# Side-chain swaps in a minibinder against an ASCH domain-containing protein

The target was an ASCH domain-containing protein from Gammaproteobacteria.

Target sequence: MIKKARNNELTKGLVMFYQTLKFTGSNFDRIHKGKTTTIRLGCKCFDLDKPVRLLNEDTNEEVAAQIIEVRHVRFFRLGLLDAVADGFNSEEELRAELERVYQKEVEEADIVTVIRFKKIWIRDDE

Starting minibinder: SDLTEEELIEEIAKQLGRSVKQFRKILKRLLKDPRFQALLKRKGVTVSQALQGFKKFNRDMAGVDFEGMSDEQIMLLFKQVLNNPQYAVNQ

Backbone model:
């Protein structure tokens, strides 16, 4: 059973969560508003056979999820649909957020990892 | 164009900044993993076809520091690539 437990139970990472995706509070809030992907600079690797912890770095709120797809592409290959899936209204908003988070210009040839996830539902959390 | 399995292993090892012996060890570990075996079956691809996909991926990702990645990270990456429809090509 996965539940919205106290932070230390989920952060132990001993049984359910040895991998974590950290989010700023604003990006985490978009998960509740239809965001189904996160886009990271670099070539990141994840174990698709195990759940992942989605962590709000600002509040320590946690949500359990399954990574269902990981893609690696050059930044210039991202389009509007990728931006929308990441919780933005345009490619420009996506670029601006990446540059803000990473504190640098994002180059067209930079490798990005697009991670699509699906929240794990606890039946008694309706 | 069409490389033998041996030639694919040699090219991939070079792409990863590893010796052929080092990459064969990684591949052996993957082939012994029941989850990887199941993935190959689910995708309907041979080991050679999976290697072809991985070679294409590594070429597309030129500039990534593959040598700096651990063997475990390379194994995860190979599984991710095999799961990616873009690289699940049967050739």

Every structure and binding outcome reported here was predicted by computation, and none was measured.

## Helices 3, 4 and 5 of the binder

With Q73E and L77F, both in helix 5, the binder was expected to be about as strong as the starting design, which remained the working design. E73 settled against target C45, which Q73 had only grazed. The larger F77 kept the leucine's contacts with target C43 and C45 and also reached K44 and H72. The wider contact brought no net predicted gain.

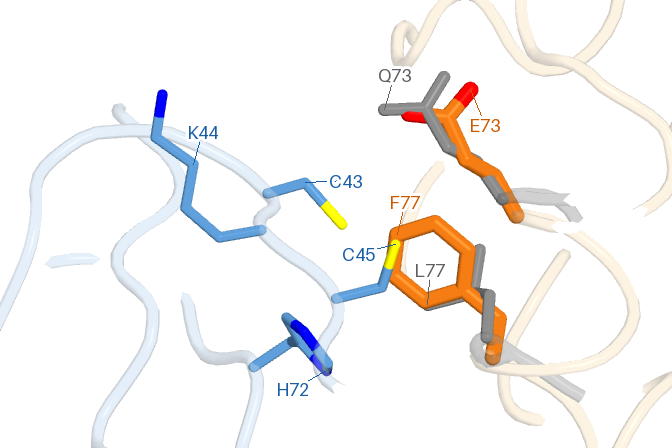
L77F and Q73E beside target C43, K44, C45 and H72, with old side chains in gray, new ones in orange and target residues in blue. These views use one predicted model apiece and draw its polar contacts as dashes; the description keeps to bonds found in a majority of the models.

The mutant carrying F57Y and L76V was expected to be a far weaker binder. In the working design, F57 in helix 4 rested on target H72, and L76 in helix 5 lay across target C45, F46 and D47. The swaps added a hydroxyl to the ring and shortened the aliphatic side chain. The mutant could not be placed reliably on the target, so its contacts gave no clue to which change mattered.

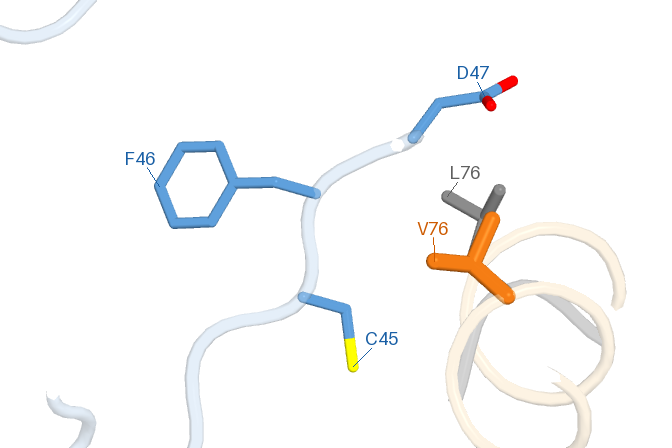
L76V next to target C45, F46 and D47.

M61L together with Q80L also gave a much weaker predicted binder, again with an uncertain placement. M61 in helix 4 had touched target H72 and I111. Q80 in helix 5 had lain against target C45, L48 and V70 while hydrogen bonding to the backbone of F46. A leucine side chain cannot make that bond, a plausible cost, although replacing the flexible methionine with a branched residue may also have contributed.

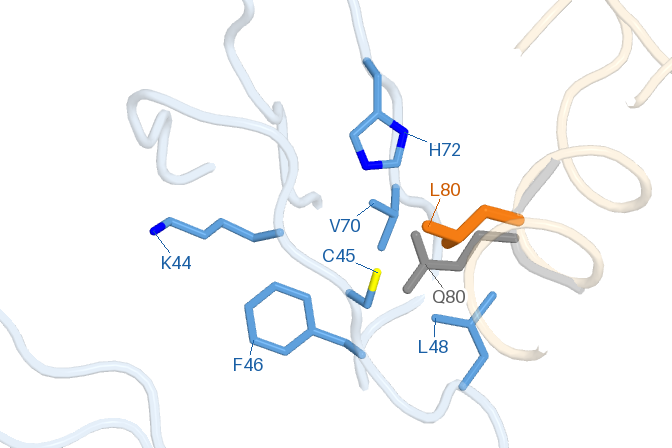
Q80L laid onto the earlier design's pose, with target K44, C45, F46, L48, V70 and H72.

A far weaker binder was expected from R35A and D60H. R35 in helix 3 had formed a salt bridge with target D49, whereas the short, uncharged alanine hardly reached it. In helix 4, H60 retained the backbone hydrogen bond that D60 had made to target R74. The missing salt bridge was the more visible loss, but neither swap was tested alone.

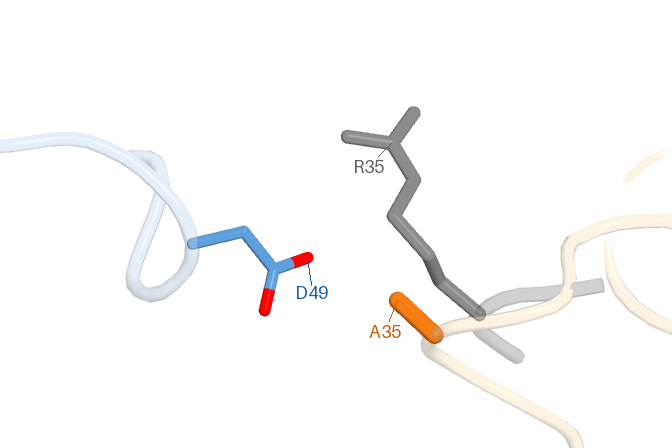
R35A opposite target D49.

Pairing Q73D with L77F left the expected binding strength essentially unchanged. D73 moved into contact with target C45, and F77 again spread over target C43, K44, C45 and H72. Alongside this phenylalanine, the length of the acidic side chain at binder position 73 seemed to matter little. The starting sequence stayed the working design.

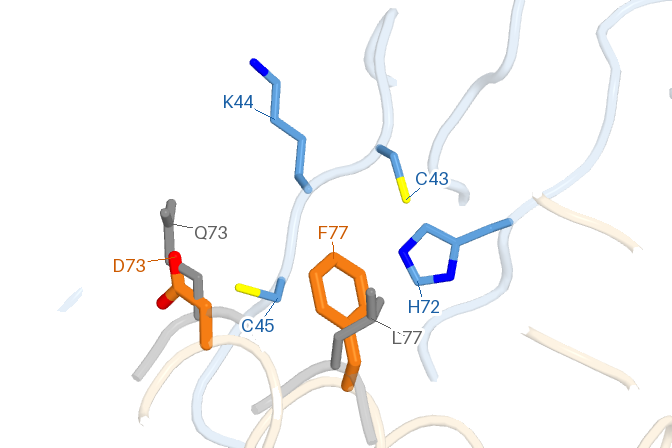
L77F and Q73D with target C43, K44, C45 and H72.

## Helix 5 and the loop before it

Q73K and Q80N produced a mutant that was expected to be a stronger binder, and it became the working design. K73 leaned on target C45 more firmly than the glutamine had. N80, one methylene shorter than Q80, preserved the hydrogen bond to the backbone of target F46 and the contact with V70, but gave up C45 and L48. Binder L76 also lost touch with target C45. Since the interface shed contacts overall, a better fit of the shorter amide was one possible explanation, though the lysine could have shared the credit.

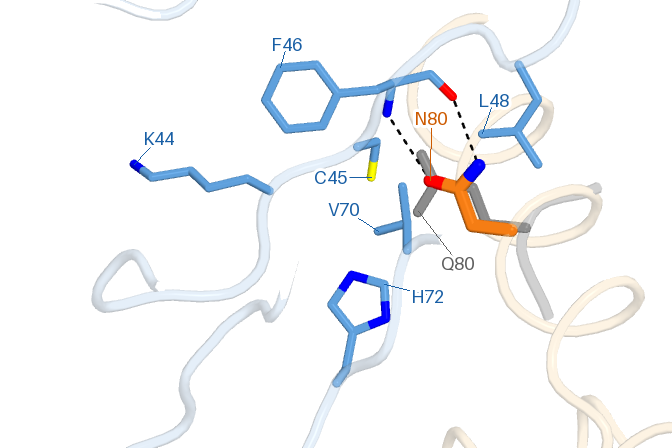
Q80N among target K44, C45, F46, L48, V70 and H72.

Adding M69W and L76V was expected to make the binder stronger again, and both swaps were carried forward. In the loop before helix 5, M69 had touched target C43, and the broad tryptophan ring covered both C43 and C45. V76 kept target F46 and traded D47 for C45. Binder F66 also came into contact with target C43, and binder N80 with C45. Closer nonpolar packing around these cysteines probably helped. L76V had earlier accompanied a large predicted loss, so that loss presumably reflected F57Y or the different background.

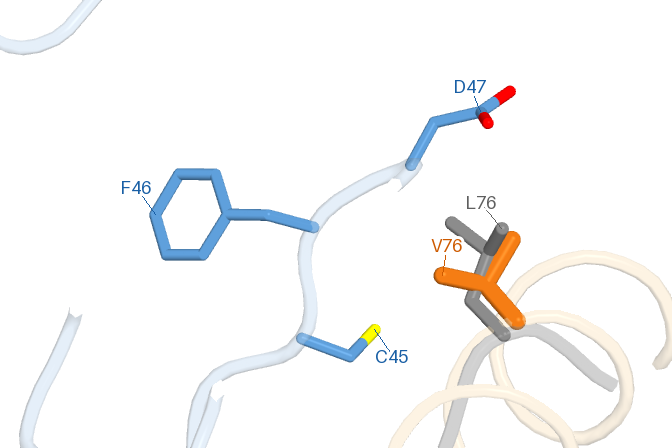
L76V against target C45, F46 and D47.

N80F on its own was expected to yield a far weaker binder. The asparagine had sat between target C45 and V70, hydrogen bonded to the backbone of F46, and with phenylalanine no dependable binding arrangement emerged. The ring was probably too bulky for the site, and it offered no polar group to the target backbone.

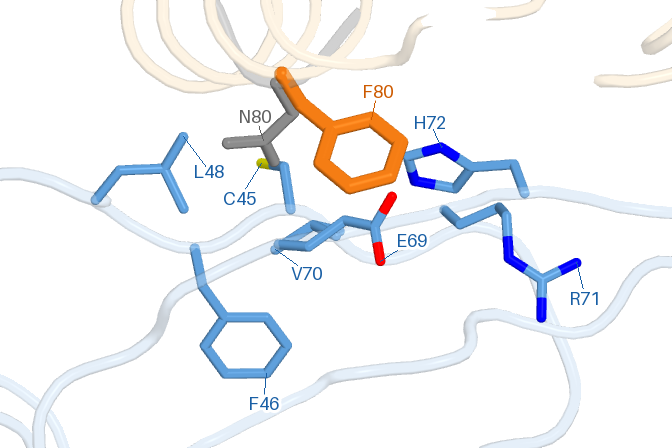
N80F superimposed on the earlier design's pose, with target C45, F46, L48 and E69 to H72.

The L8A and K73E mutant was expected to be a weaker binder than the working design. Position 8, in helix 1, had no consistent contact with the target as either leucine or alanine. E73 only brushed target C45, against which the lysine had rested. Reduced packing or the reversed charge might have been responsible, but the smaller residue in helix 1 could also have affected the binder's own fold.

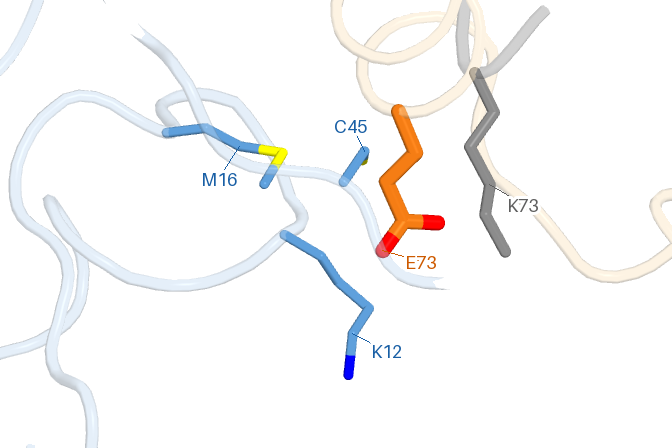
K73E with target K12, M16 and C45.

Restoring glutamine through N80Q alone made for a much weaker predicted binder. Q80 retained the contacts with target C45 and V70 and the hydrogen bond to the F46 backbone, and it even gained packing and a hydrogen bond with target H72. However, binder N83 lost its hydrogen bond to the backbone of target I68. The longer side chain may have nudged the end of helix 5 out of position. In this background, an amide was therefore not enough, and its length also mattered.

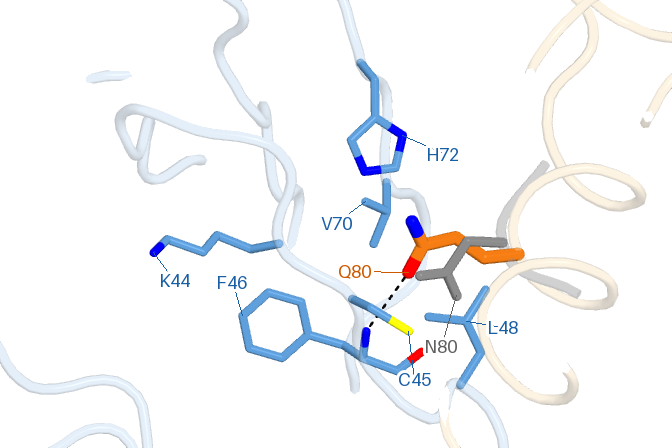
N80Q surrounded by target K44, C45, F46, L48, V70 and H72.

With R35G and K73Q, the binder was expected to be far weaker, and it was modelled in a different pose. G35 had no side chain to sustain the salt bridge with target D49, and glycine tends to destabilize helices. Q73 left target C45 and instead lay against target G34 and V84, hydrogen bonding to their backbones. These new contacts belonged to the altered pose and were no evidence that glutamine suited the original site.

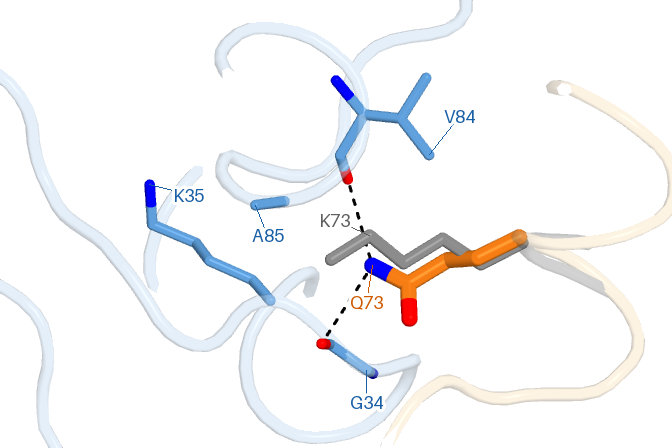
K73Q with the old binder laid onto the new pose, near target G34, K35, V84 and A85.

Combining L77F with N80M was likewise expected to give a much weaker binder, for which no reliable pose was found. L77 had touched target C45, and N80 had held the backbone of target F46. Methionine is longer than asparagine and lacks its amide. Because L77F had been tolerated in earlier mutants, N80M was the likelier cause, though the background had since changed.

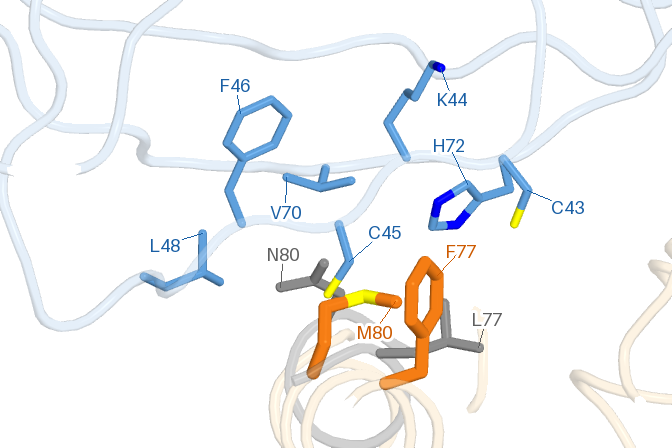
N80M and L77F with target C43 to F46, L48, V70 and H72.

## Helix 5, its flanking loops and helix 4

V76A and N84K led to a far weaker expected binder that adopted another pose. V76 had lain against target C45 and F46, while A76 merely grazed target N89. In the loop after helix 5, N84 had been in faint contact with target R71, whereas K84 rested on target L80 and formed a salt bridge with target E91. Less nonpolar bulk at position 76, or a positive charge introduced near target R71, could have disfavored the original arrangement.

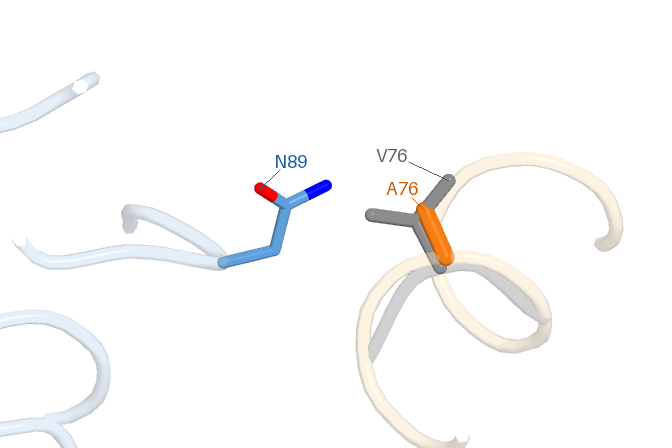
V76A beside target N89, with the old binder superimposed on the new pose.

The mutant with V76I and N83R, both in helix 5, was expected to be a weaker binder. I76 kept target C45 and F46 and extended to D47. R83 stayed against target L48 and gained a salt bridge with D49, but lacked the asparagine's hydrogen bond to the backbone of target I68. That bond may have been worth more than the new charge pair, or the isoleucine may have fitted less well.

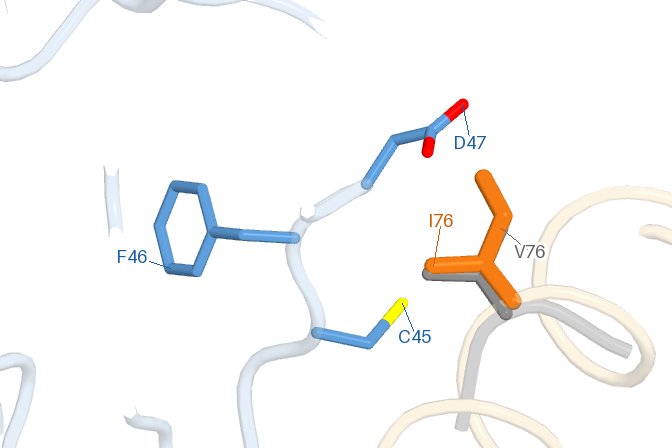
V76I alongside target C45, F46 and D47.

For F66Y with N80V, the prediction was a far weaker binder whose position on the target remained unresolved. F66, in the loop before helix 5, had touched target C43, and tyrosine added a polar hydroxyl to that ring. Valine at position 80 was compact but could not reproduce the side-chain hydrogen bond to the backbone of target F46. The result matched those of the other nonpolar residues tried there, although F66Y might have added to it.

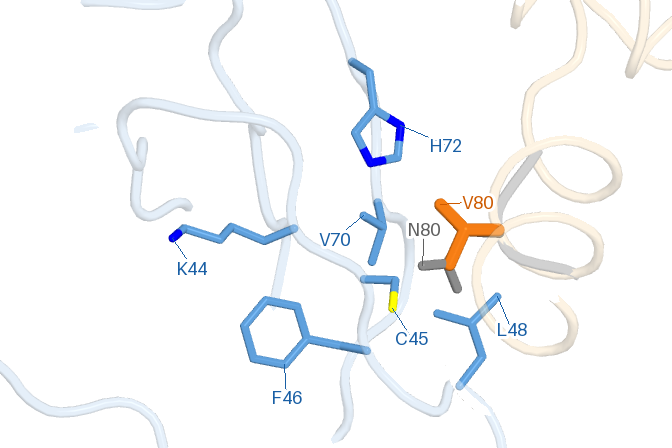
N80V placed on the earlier design's pose, with target K44, C45, F46, L48, V70 and H72.

The single swap V64F was expected to make the binder much weaker. V64, in the loop following helix 4, had touched target C43, and the phenylalanine kept that contact while also reaching target I111. The contacts did not account for the loss. One possibility was that the large ring crowded the interface or strained the loop.

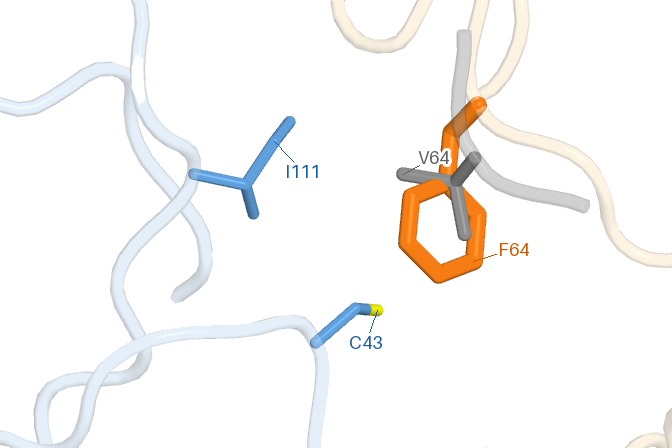
V64F with target C43 and I111.

A stronger binder was expected from N84D, and this mutant became the working design. N84, just beyond helix 5, had made only glancing contact with target R71. The aspartate, similar in size but negative, lay close to the like-charged target E69, which would ordinarily be unfavorable. The contacts thus left the gain unexplained, although longer-range attraction to target R71 was conceivable.

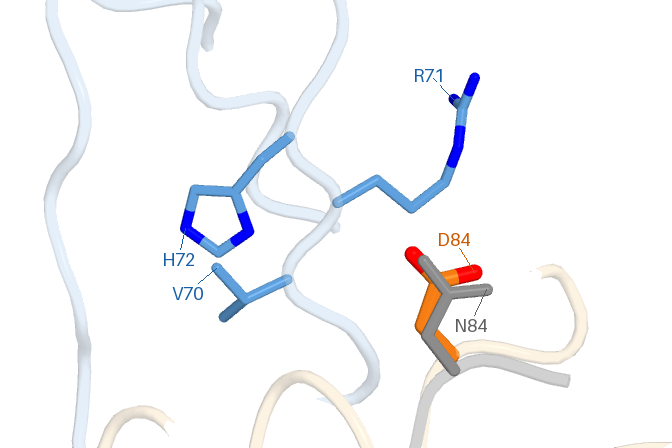
N84D near target V70, R71 and H72.

F57S and N83I together were expected to give a far weaker binder. The small serine lost the contact that the F57 ring had made with target H72. I83 lay against target L48 and E69 but could not supply the hydrogen bond to the I68 backbone. Elsewhere, binder M61 gained contact with target C43 as binder F66 lost it, and binder D84 and P85 met target R71 and E69, respectively. These additions apparently did not offset the lost ring contact and hydrogen bond, whose separate costs were unknown.

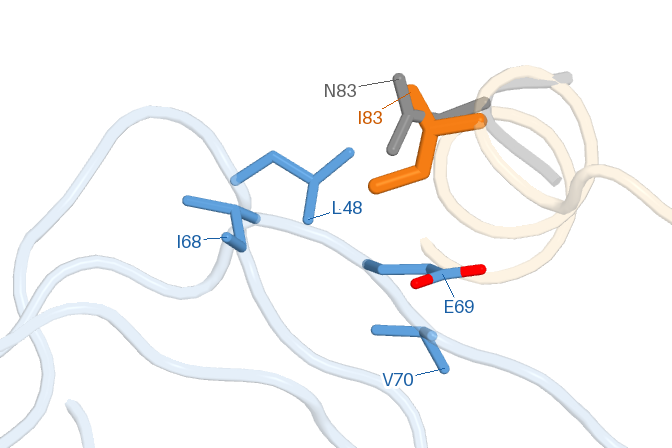
N83I with target L48, I68, E69 and V70.

## The interface as a whole

The best design carried M69W, Q73K, L76V, Q80N and N84D. It was expected to be a far stronger binder than the starting design, and its interface was predicted with confidence.

Final sequence: SDLTEEELIEEIAKQLGRSVKQFRKILKRLLKDPRFQALLKRKGVTVSQALQGFKKFNRDMAGVDFEGWSDEKIMVLFKNVLNDPQYAVNQ

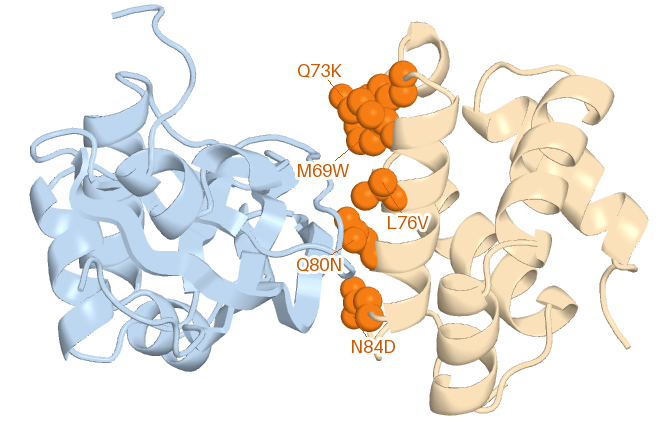
The final complex, with the target in pale blue, the binder in pale orange and side chains that differ from the start as orange spheres.

The predictions favored a binder that covered the target's C43 to F46 loop with closely fitted, largely nonpolar side chains. Binder V64, F66 and W69 met target C43, with W69 extending over K44 and C45. Binder K73, V76 and L77 gathered on target C45, and V76 also touched F46. On the target's strands, binder F57 and M61 covered H72 and M61 reached I111, while binder D60 and A62 made backbone hydrogen bonds with target R74.

Short amides were favored where helix 5 met the target backbone. The clearest preference was for asparagine at binder position 80, bonded to target F46, and every mutant that replaced it was expected to be far weaker. Binder N83, bonded to target I68, also appeared worth keeping, although it was only ever changed alongside another residue. The same caveat applied to F57 and R35. In the final model, binder R35 hydrogen bonded to the backbone of target D49, and binder K79 supplied the salt bridge to that residue. Aspartate was preferred to asparagine at binder position 84, for reasons that remained unclear.

The predictions argued against longer or nonpolar side chains at binder position 80 and against a bulky ring at 64. Less directly, they disfavored very small residues at 35, 57 and 76. Additional contacts were a poor guide by themselves, and the favored designs combined snug packing around the target's C43 and C45 with intact hydrogen bonds to its backbone.